Target, a tetratricopeptide repeat protein from Clostridium: MGFLLNNDGENDFLLADTYSKDDIFWITLRGLISKGKIDEAEDMLFKEAEKNPSMEIYEIGEKMYSLLANKSEEELKKYNFSKEEIDLGLEDLKRLIDKHSL

Starting minibinder, 81 residues: SAEIERLARIVKMPLTKKQLKALIAEFYAVINRRNREAGDNMSPKVFDEIISLYKLILMAKDKIEEIKKEAAAQGIPDDDN

Structure prediction before any mutation:
């Protein structure tokens, strides 16, 4: 059933009103991080990467780790996380995606 | 919410791979609707709903993988849909 952009019955049929699966996944990760559930966000990221390894999932992972990298060490420690875990997580994600690209 | 609890019970039923795929599409549609209704005013409650629905998507995907593993272990073709 895709959107027909020239169906003028409802303006919310525009592509800007339809979130892609990747957009929804990113929103979900961002929501978890905003609630301080960093370990859950990381677990969800790796679970999706295992099921659907892709460059798109890797790019979402980069966005998540970049968001975490912008937080202070004190804030990360509040949720039992660290800047070192950012580097390790990104390396692990890359290995996982590369494993399935053969 | 009561809707999300009901959907969680449905996902736990003994469903076929085709039914699980249809549920995943429905869950994405519900999330999309919630995002459109919230617009730029994403409240903590809307985030909670989206997170819960996404976890149901992951549960359904896990069940699909289990069905695929059982079929592979028995030598049954995996293209039922």

The site is a largely helical surface of the target with a mostly nonpolar middle, formed by I24, F25, I27, T28, G31, L32 and M44. A loop carrying D17, T18 and Y19 lies at one edge, and charged residues such as K35, E40 and K51 line the rim. The binder meets this surface with its helices 2 and 3.

Every structure here is a computed model, and every binding outcome is predicted from those models rather than measured. Each mutant carries one substitution in the binder and is compared with its parent, the best design up to that point.

## Mutant 1: F47E

Q: Binder F47, on helix 3, rests against target G31. Would the F47E mutant be predicted to bind more weakly than the parent, or more strongly?

A: Much more strongly, most likely. E47 forms a hydrogen bond with target S34 and a salt bridge with target K35. This polar, positively charged edge probably suits a carboxylate better than an aromatic ring. F47E is carried forward.

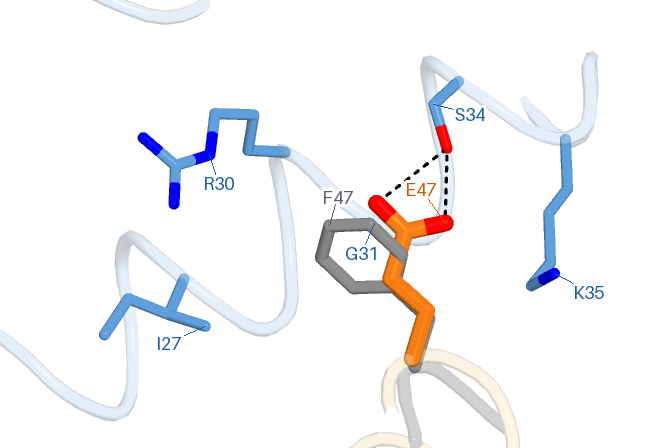
F47E, with the old side chain in gray, the new one in orange, and target I27, R30, G31, S34 and K35 in blue. These views use one predicted model apiece and draw its polar contacts as dashes; the text follows the consensus of the predictions, so the two can differ.

## Mutant 2: Y54V

Q: Binder Y54, on helix 3, lies against target I24, F25, T28 and M44. Weaker or stronger in the prediction: the binder with Y54V?

A: Far weaker, so the parent stays. Of those partners, V54 reaches only T28. Binder I51 also comes to touch T28, but binder N32 no longer rests on target Y19, and E47 loses its hydrogen bond to target S34. Valine seems too short to span the nonpolar patch.

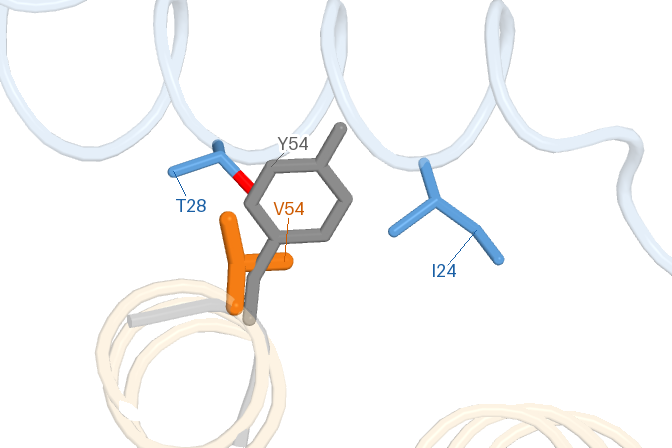
Y54V with target I24 and T28, the old binder laid onto the new pose.

## Mutant 3: N35R

Q: Binder N35, on helix 2, touches target Y19. Could you tell me whether N35R is likely to hurt the interaction?

A: Yes, it is predicted to hurt, and the parent stays. R35 finds no lasting partner, and the binder sits differently on the target. A long, charged side chain may fit poorly beside the Y19 ring.

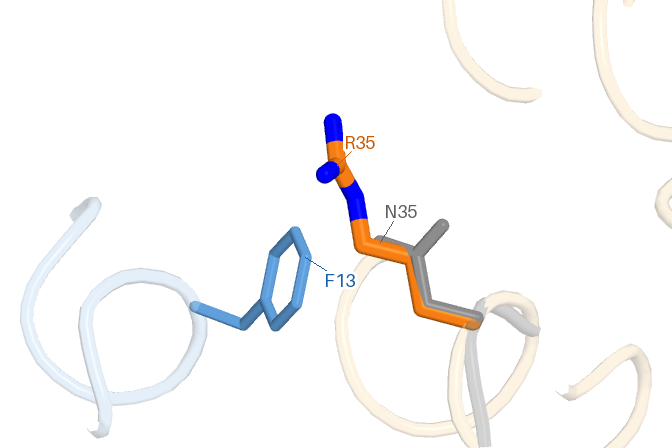
N35R with target F13, the old binder laid onto the new pose.

## Mutant 4: D40G

Q: Binder D40 lies in a loop and has no consistent contact with the target. Is D40G expected to improve binding or spoil it?

A: It is expected to improve it. G40 has no lasting contact either, but others shift. Binder N35 gains a hydrogen bond to target Y19, binder M42 meets the same ring, and binder I51 reaches target T28, while E47 loses its hydrogen bond to target S34.

The effect appears indirect. Glycine may let the loop bend more comfortably, or removing a negative charge may help near an acidic target. D40G joins F47E in the parent.

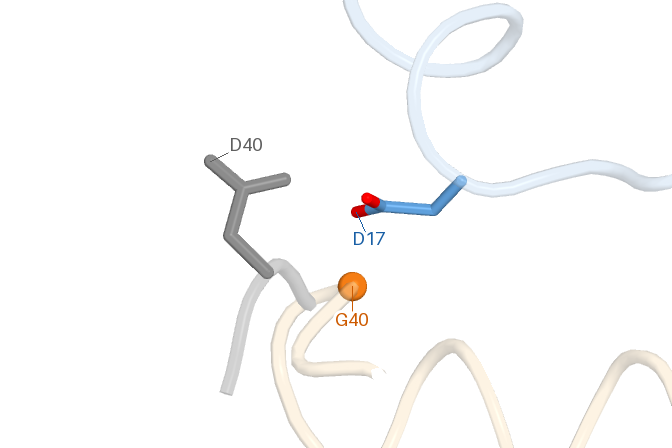
D40G with target D17, the old binder laid onto the new pose.

## Mutant 5: N35L

Q: Binder N35 now touches target Y19 and hydrogen-bonds both to it and to the backbone of target D17. Would the N35L mutant be predicted to bind more weakly than the parent, or more strongly?

A: More strongly, most likely. L35 gives up the hydrogen bonds and lies against target Y19 and I27. The salt bridge from binder E47 to target K35 reappears, although binder M42, I50 and I51 lose touch with target Y19, I27 and T28, respectively. Covering nonpolar surface with leucine probably outweighs the lost contacts. N35L is carried forward.

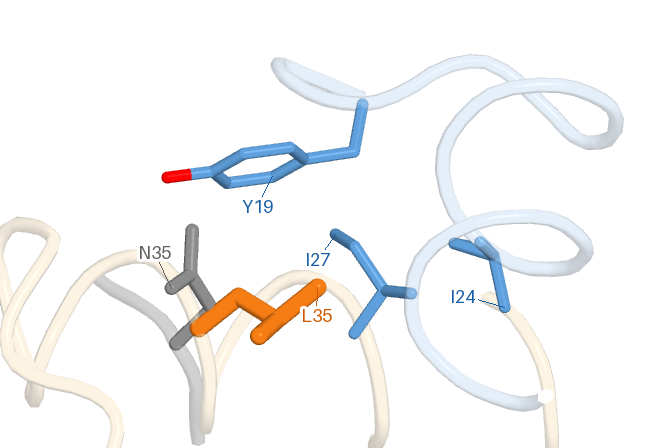
N35L with target Y19, I24 and I27, the old binder laid onto the new pose.

## Mutant 6: R36D

Q: Binder R36, on helix 2, leans on target T18. Weaker or stronger in the prediction: the binder with R36D?

A: Neither, and the parent keeps R36. D36 hydrogen-bonds to the same T18. One contact seems to stand in for the other, which suggests that the sign of the charge matters little here.

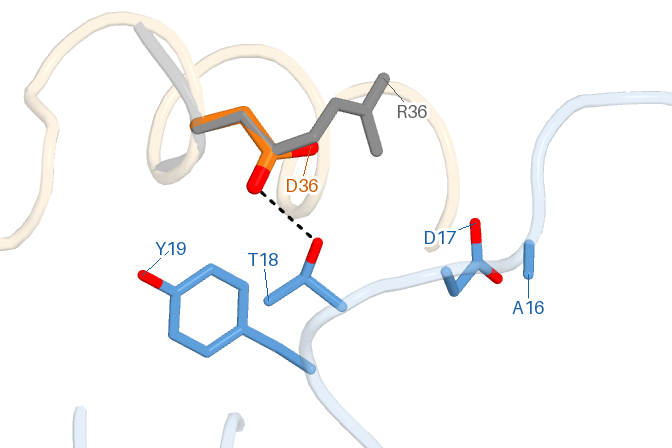
R36D with target A16, D17, T18 and Y19.

## Mutant 7: Y54F

Q: Binder Y54 covers target I24, F25, T28 and M44. Is Y54F likely to hurt the interaction?

A: Yes, predicted binding is weaker, so Y54 stays. The binder adopts another pose, in which F54 meets target L4, I24 and I27. Only the hydroxyl is removed, so that group may help to position the ring. It has no steady hydrogen bond to the target in this parent, however, and the contacts do not fully explain the loss.

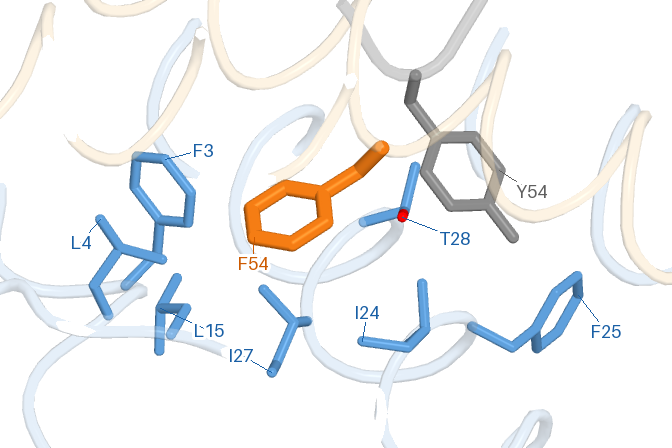
Y54F with target F3, L4, L15, I24, F25, I27 and T28.

## Mutant 8: L35K

Q: Binder L35 sits against target Y19 and I27. Does L35K tend to improve or spoil the modelled binding?

A: It spoils it badly, and the parent is retained. The binder shifts, leaving K35 just grazing target N7. Burying a charged amine in leucine's place would be costly, which may be why the original arrangement is lost.

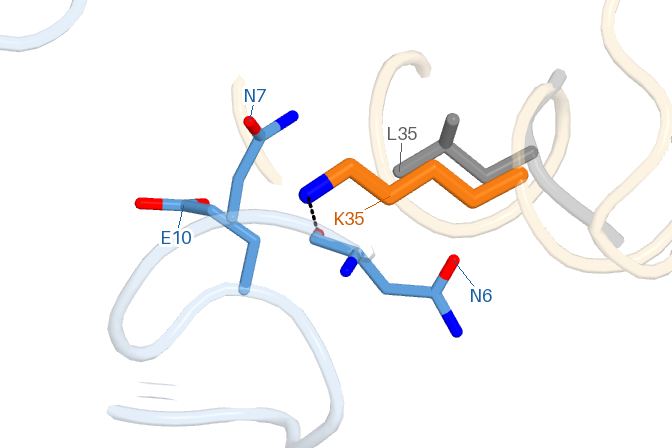
L35K with target N6, N7 and E10, the old binder laid onto the new pose.

## Mutant 9: L35E

Q: L35E puts a negative charge where the binder's leucine meets target Y19 and I27. Would this mutant be predicted to bind more weakly than the parent, or more strongly?

A: More weakly, most likely, so L35 stays. In an altered pose, E35 hydrogen-bonds to the backbone of target M1. Since both signs of charge fare poorly, the likely trouble is placing any charge on this nonpolar spot.

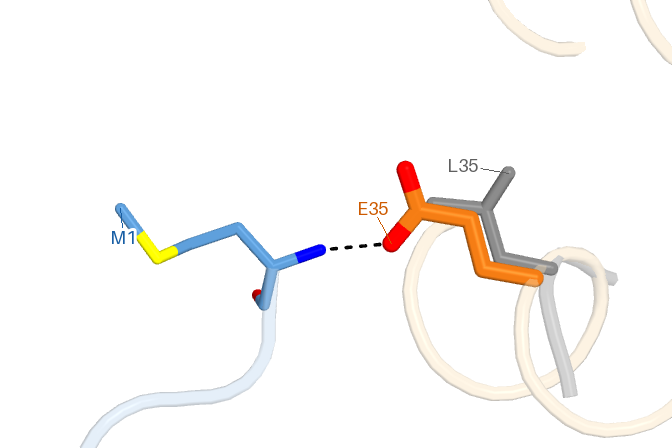
L35E with target M1, the old binder laid onto the new pose.

## Mutant 10: L35W

Q: Binder L35 presents a branched aliphatic side chain to target Y19 and I27. Weaker or stronger in the prediction: the binder with L35W?

A: Weaker, and the substitution is dropped. W35 keeps both partners and also reaches target D23 and I24. Touching more residues need not mean a better fit, and the bulky indole may crowd the site or shield D23 from water.

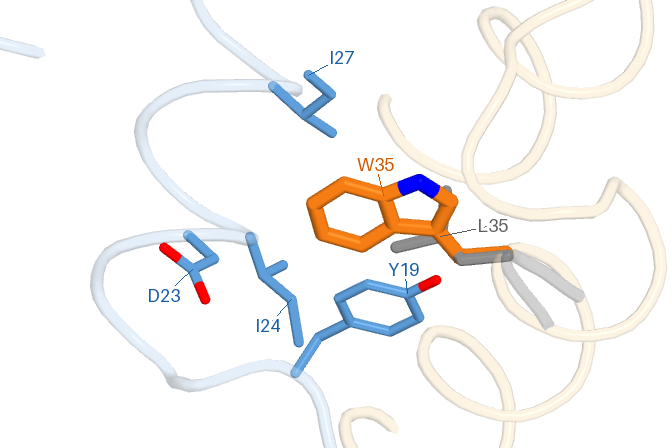
L35W with target Y19, D23, I24 and I27.

## Mutant 11: M42S

Q: Binder M42, in a loop, only brushes target I27 and R30. Could you tell me whether M42S is likely to hurt the interaction?

A: No, the predicted interaction stays about the same. S42 makes no lasting contact with the target, so the methionine's glancing ones probably contribute little. The parent keeps M42.

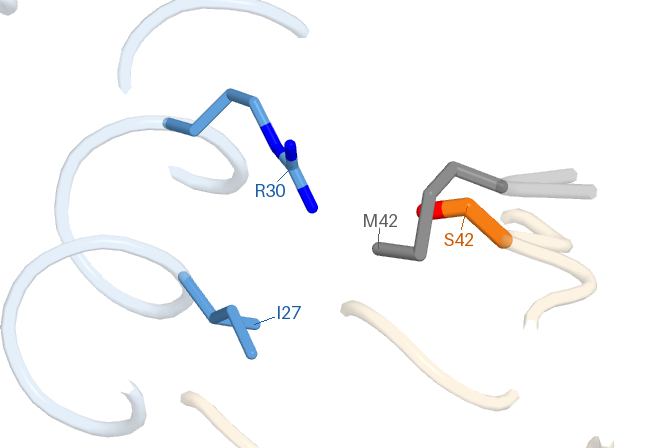
M42S with target I27 and R30.

## Mutant 12: Y54T

Q: The ring of binder Y54 contacts target I24, F25, T28 and M44. Is Y54T expected to improve binding or spoil it?

A: It is expected to spoil it, and Y54 stays. With the binder repositioned, T54 touches target I24 and hydrogen-bonds to target T28. A hydroxyl on a short side chain apparently cannot replace tyrosine. Taken with valine and phenylalanine, this suggests that the ring and its hydroxyl matter together.

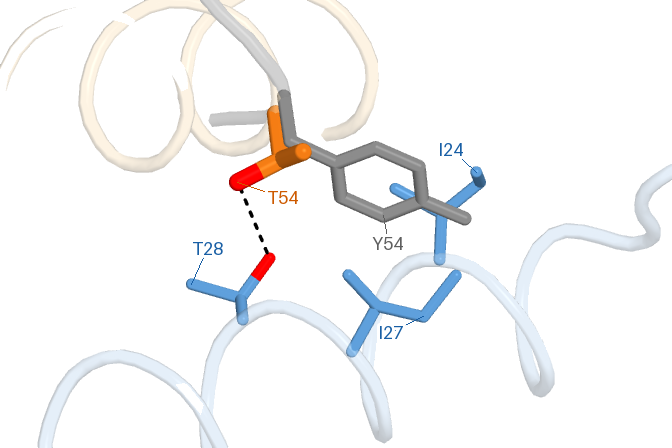
Y54T with target I24, I27 and T28, the old binder laid onto the new pose.

## Mutant 13: K55Y

Q: Binder K55, on helix 3, forms a salt bridge with target E40 but also lies near the positive charge of target K37. Would the K55Y mutant be predicted to bind more weakly than the parent, or more strongly?

A: Probably neither; they are roughly equal. Y55 hydrogen-bonds to E40 and rests on target M44. These contacts, with relief from charge repulsion, may just offset the lost salt bridge. The parent keeps K55.

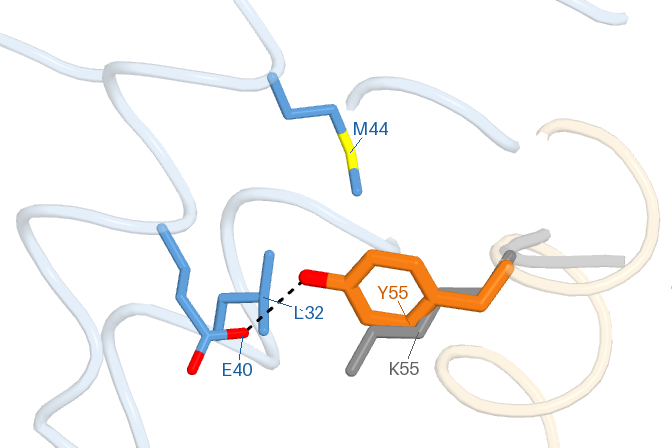
K55Y with target L32, E40 and M44.

## Mutant 14: Y28L

Q: Binder Y28, on helix 2, lies across target K21 and I24. Weaker or stronger in the prediction: the binder with Y28L?

A: Weaker, so Y28 stays. L28 still touches K21 but no longer reaches I24. The longer, flat tyrosine probably covers this end of the nonpolar patch better.

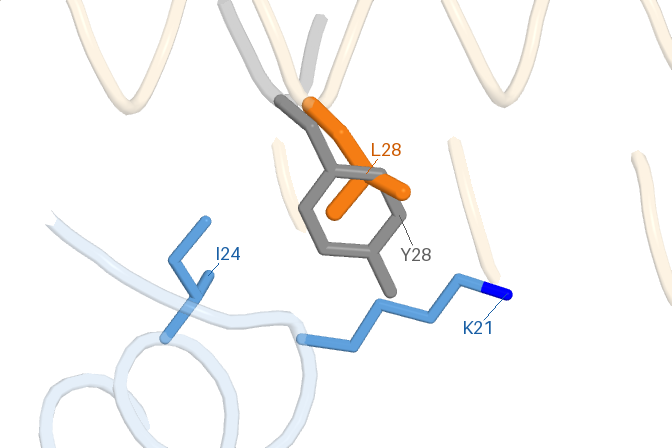
Y28L with target K21 and I24.

## Mutant 15: L35Q

Q: L35Q brings a neutral amide to where the binder's leucine contacts target Y19 and I27. Is it likely to hurt the interaction?

A: Yes, the predicted loss is large, and L35 stays. The binder settles differently, and Q35 has no consistent partner. Glutamine is uncharged, so polarity on a long side chain seems enough to disrupt this spot.

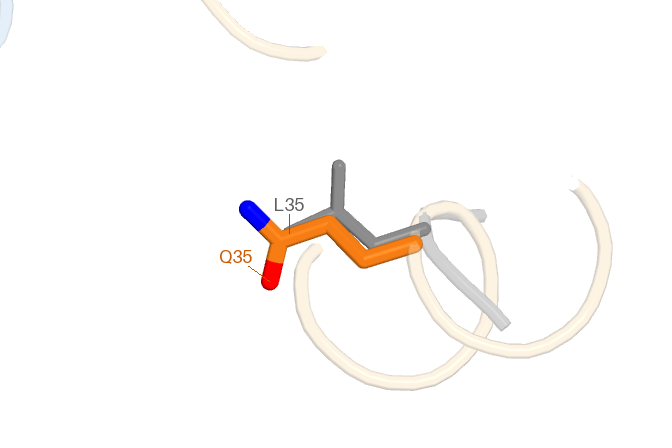
L35Q, the old binder laid onto the new pose, with no target residue near enough to be drawn.

## Mutant 16: N32L

Q: Binder N32, on helix 2, touches target D17 and Y19 and hydrogen-bonds to the backbone of target T18 and Y19. Does N32L tend to improve or spoil the modelled binding?

A: It seems to do neither. L32 lies against target Y19 and I24, while binder R36 gains a salt bridge with target D17 and binder I50 regains contact with target I27. These gains plausibly balance the lost hydrogen bonds. The parent keeps N32.

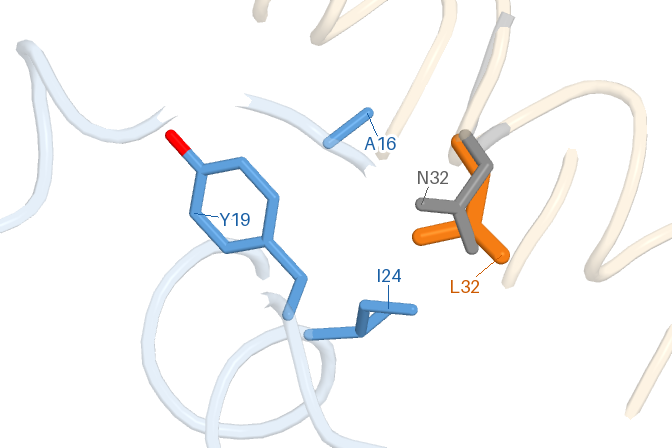
N32L with target A16, Y19 and I24, the old binder laid onto the new pose.

## Mutant 17: L35F

Q: Binder L35 bridges target Y19 and I27. Would the L35F mutant be predicted to bind more weakly than the parent, or more strongly?

A: More weakly, most likely, so the parent stays. F35 has the same partners, and binder Y54 and L58 even gain contact with target E48, including a hydrogen bond from Y54. The contacts do not explain the loss. As with tryptophan, a rigid ring may fit the space less well than leucine.

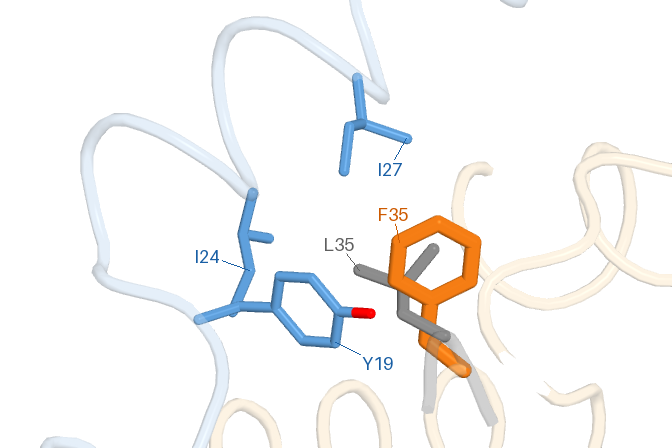
L35F with target Y19, I24 and I27.

## Mutant 18: I51Y

Q: Binder I51, on helix 3, nestles against target G31, L32 and K35. Weaker or stronger in the prediction: the binder with I51Y?

A: Weaker, and I51 stays. Y51 still touches L32 and extends to hydrogen-bond with target E40, but it leaves G31 and K35. Binder E47 also loses its salt bridge to target K35. The larger side chain probably disturbs both the close fit and the neighboring charge pair.

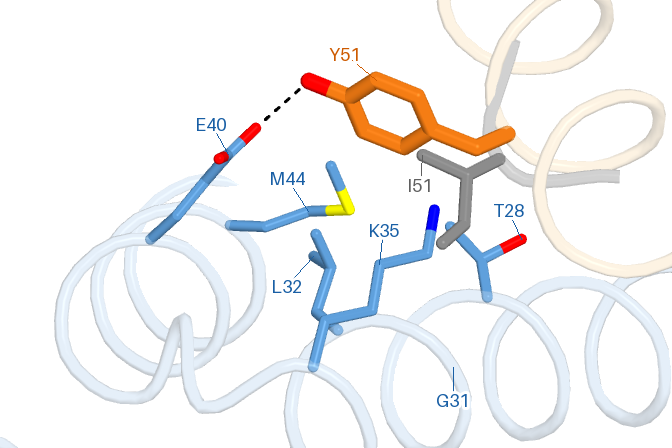
I51Y with target T28, G31, L32, K35, E40 and M44.

## The best design

The best design of the series carries F47E, D40G and N35L. It is predicted to bind far better than the starting minibinder, and its interface is modelled with confidence.

Its sequence: SAEIERLARIVKMPLTKKQLKALIAEFYAVINRRLREAGGNMSPKVEDEIISLYKLILMAKDKIEEIKKEAAAQGIPDDDN

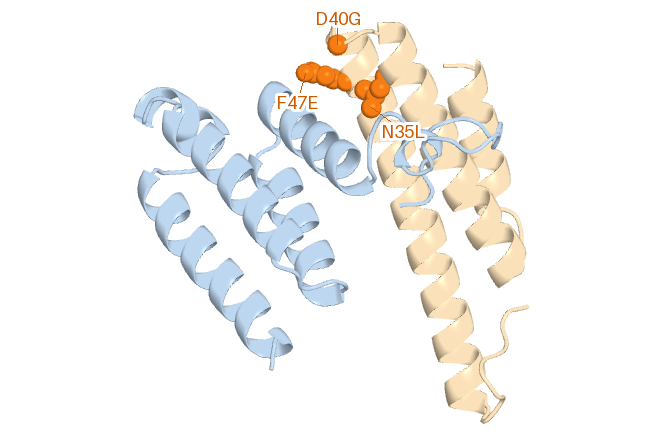
The whole final complex, with the target in pale blue, the binder in pale orange, and the side chains that differ from the start as orange spheres.

## What this target wants from a binder

In the nonpolar middle of the site, the predictions favor tyrosine at binder position 54, spanning target I24, F25, T28 and M44. Valine, threonine and even phenylalanine fall short of it. They also favor tyrosine over leucine at binder 28, against target K21 and I24, and isoleucine over tyrosine at binder 51, against target G31 and L32.

At binder 35 they favor a medium-sized aliphatic side chain, leucine, against target Y19 and I27. Asparagine and the aromatic rings tried do less well, while arginine, lysine, glutamate and glutamine each come with an altered pose and weaker predicted binding.

At the rim, they favor glutamate at binder 47, facing target S34 and K35. Binder D48 and D62 add modelled salt bridges to target K35 and K51, though no mutant tests them. Glycine is preferred to aspartate at binder loop position 40, apparently for indirect reasons, and binder positions 32, 36, 42 and 55 each tolerate the one substitution tried.

The predictions argue against charge, a long polar side chain or aromatic bulk at binder 35, against trimming the tyrosines at 28 and 54, and against a large ring at 51.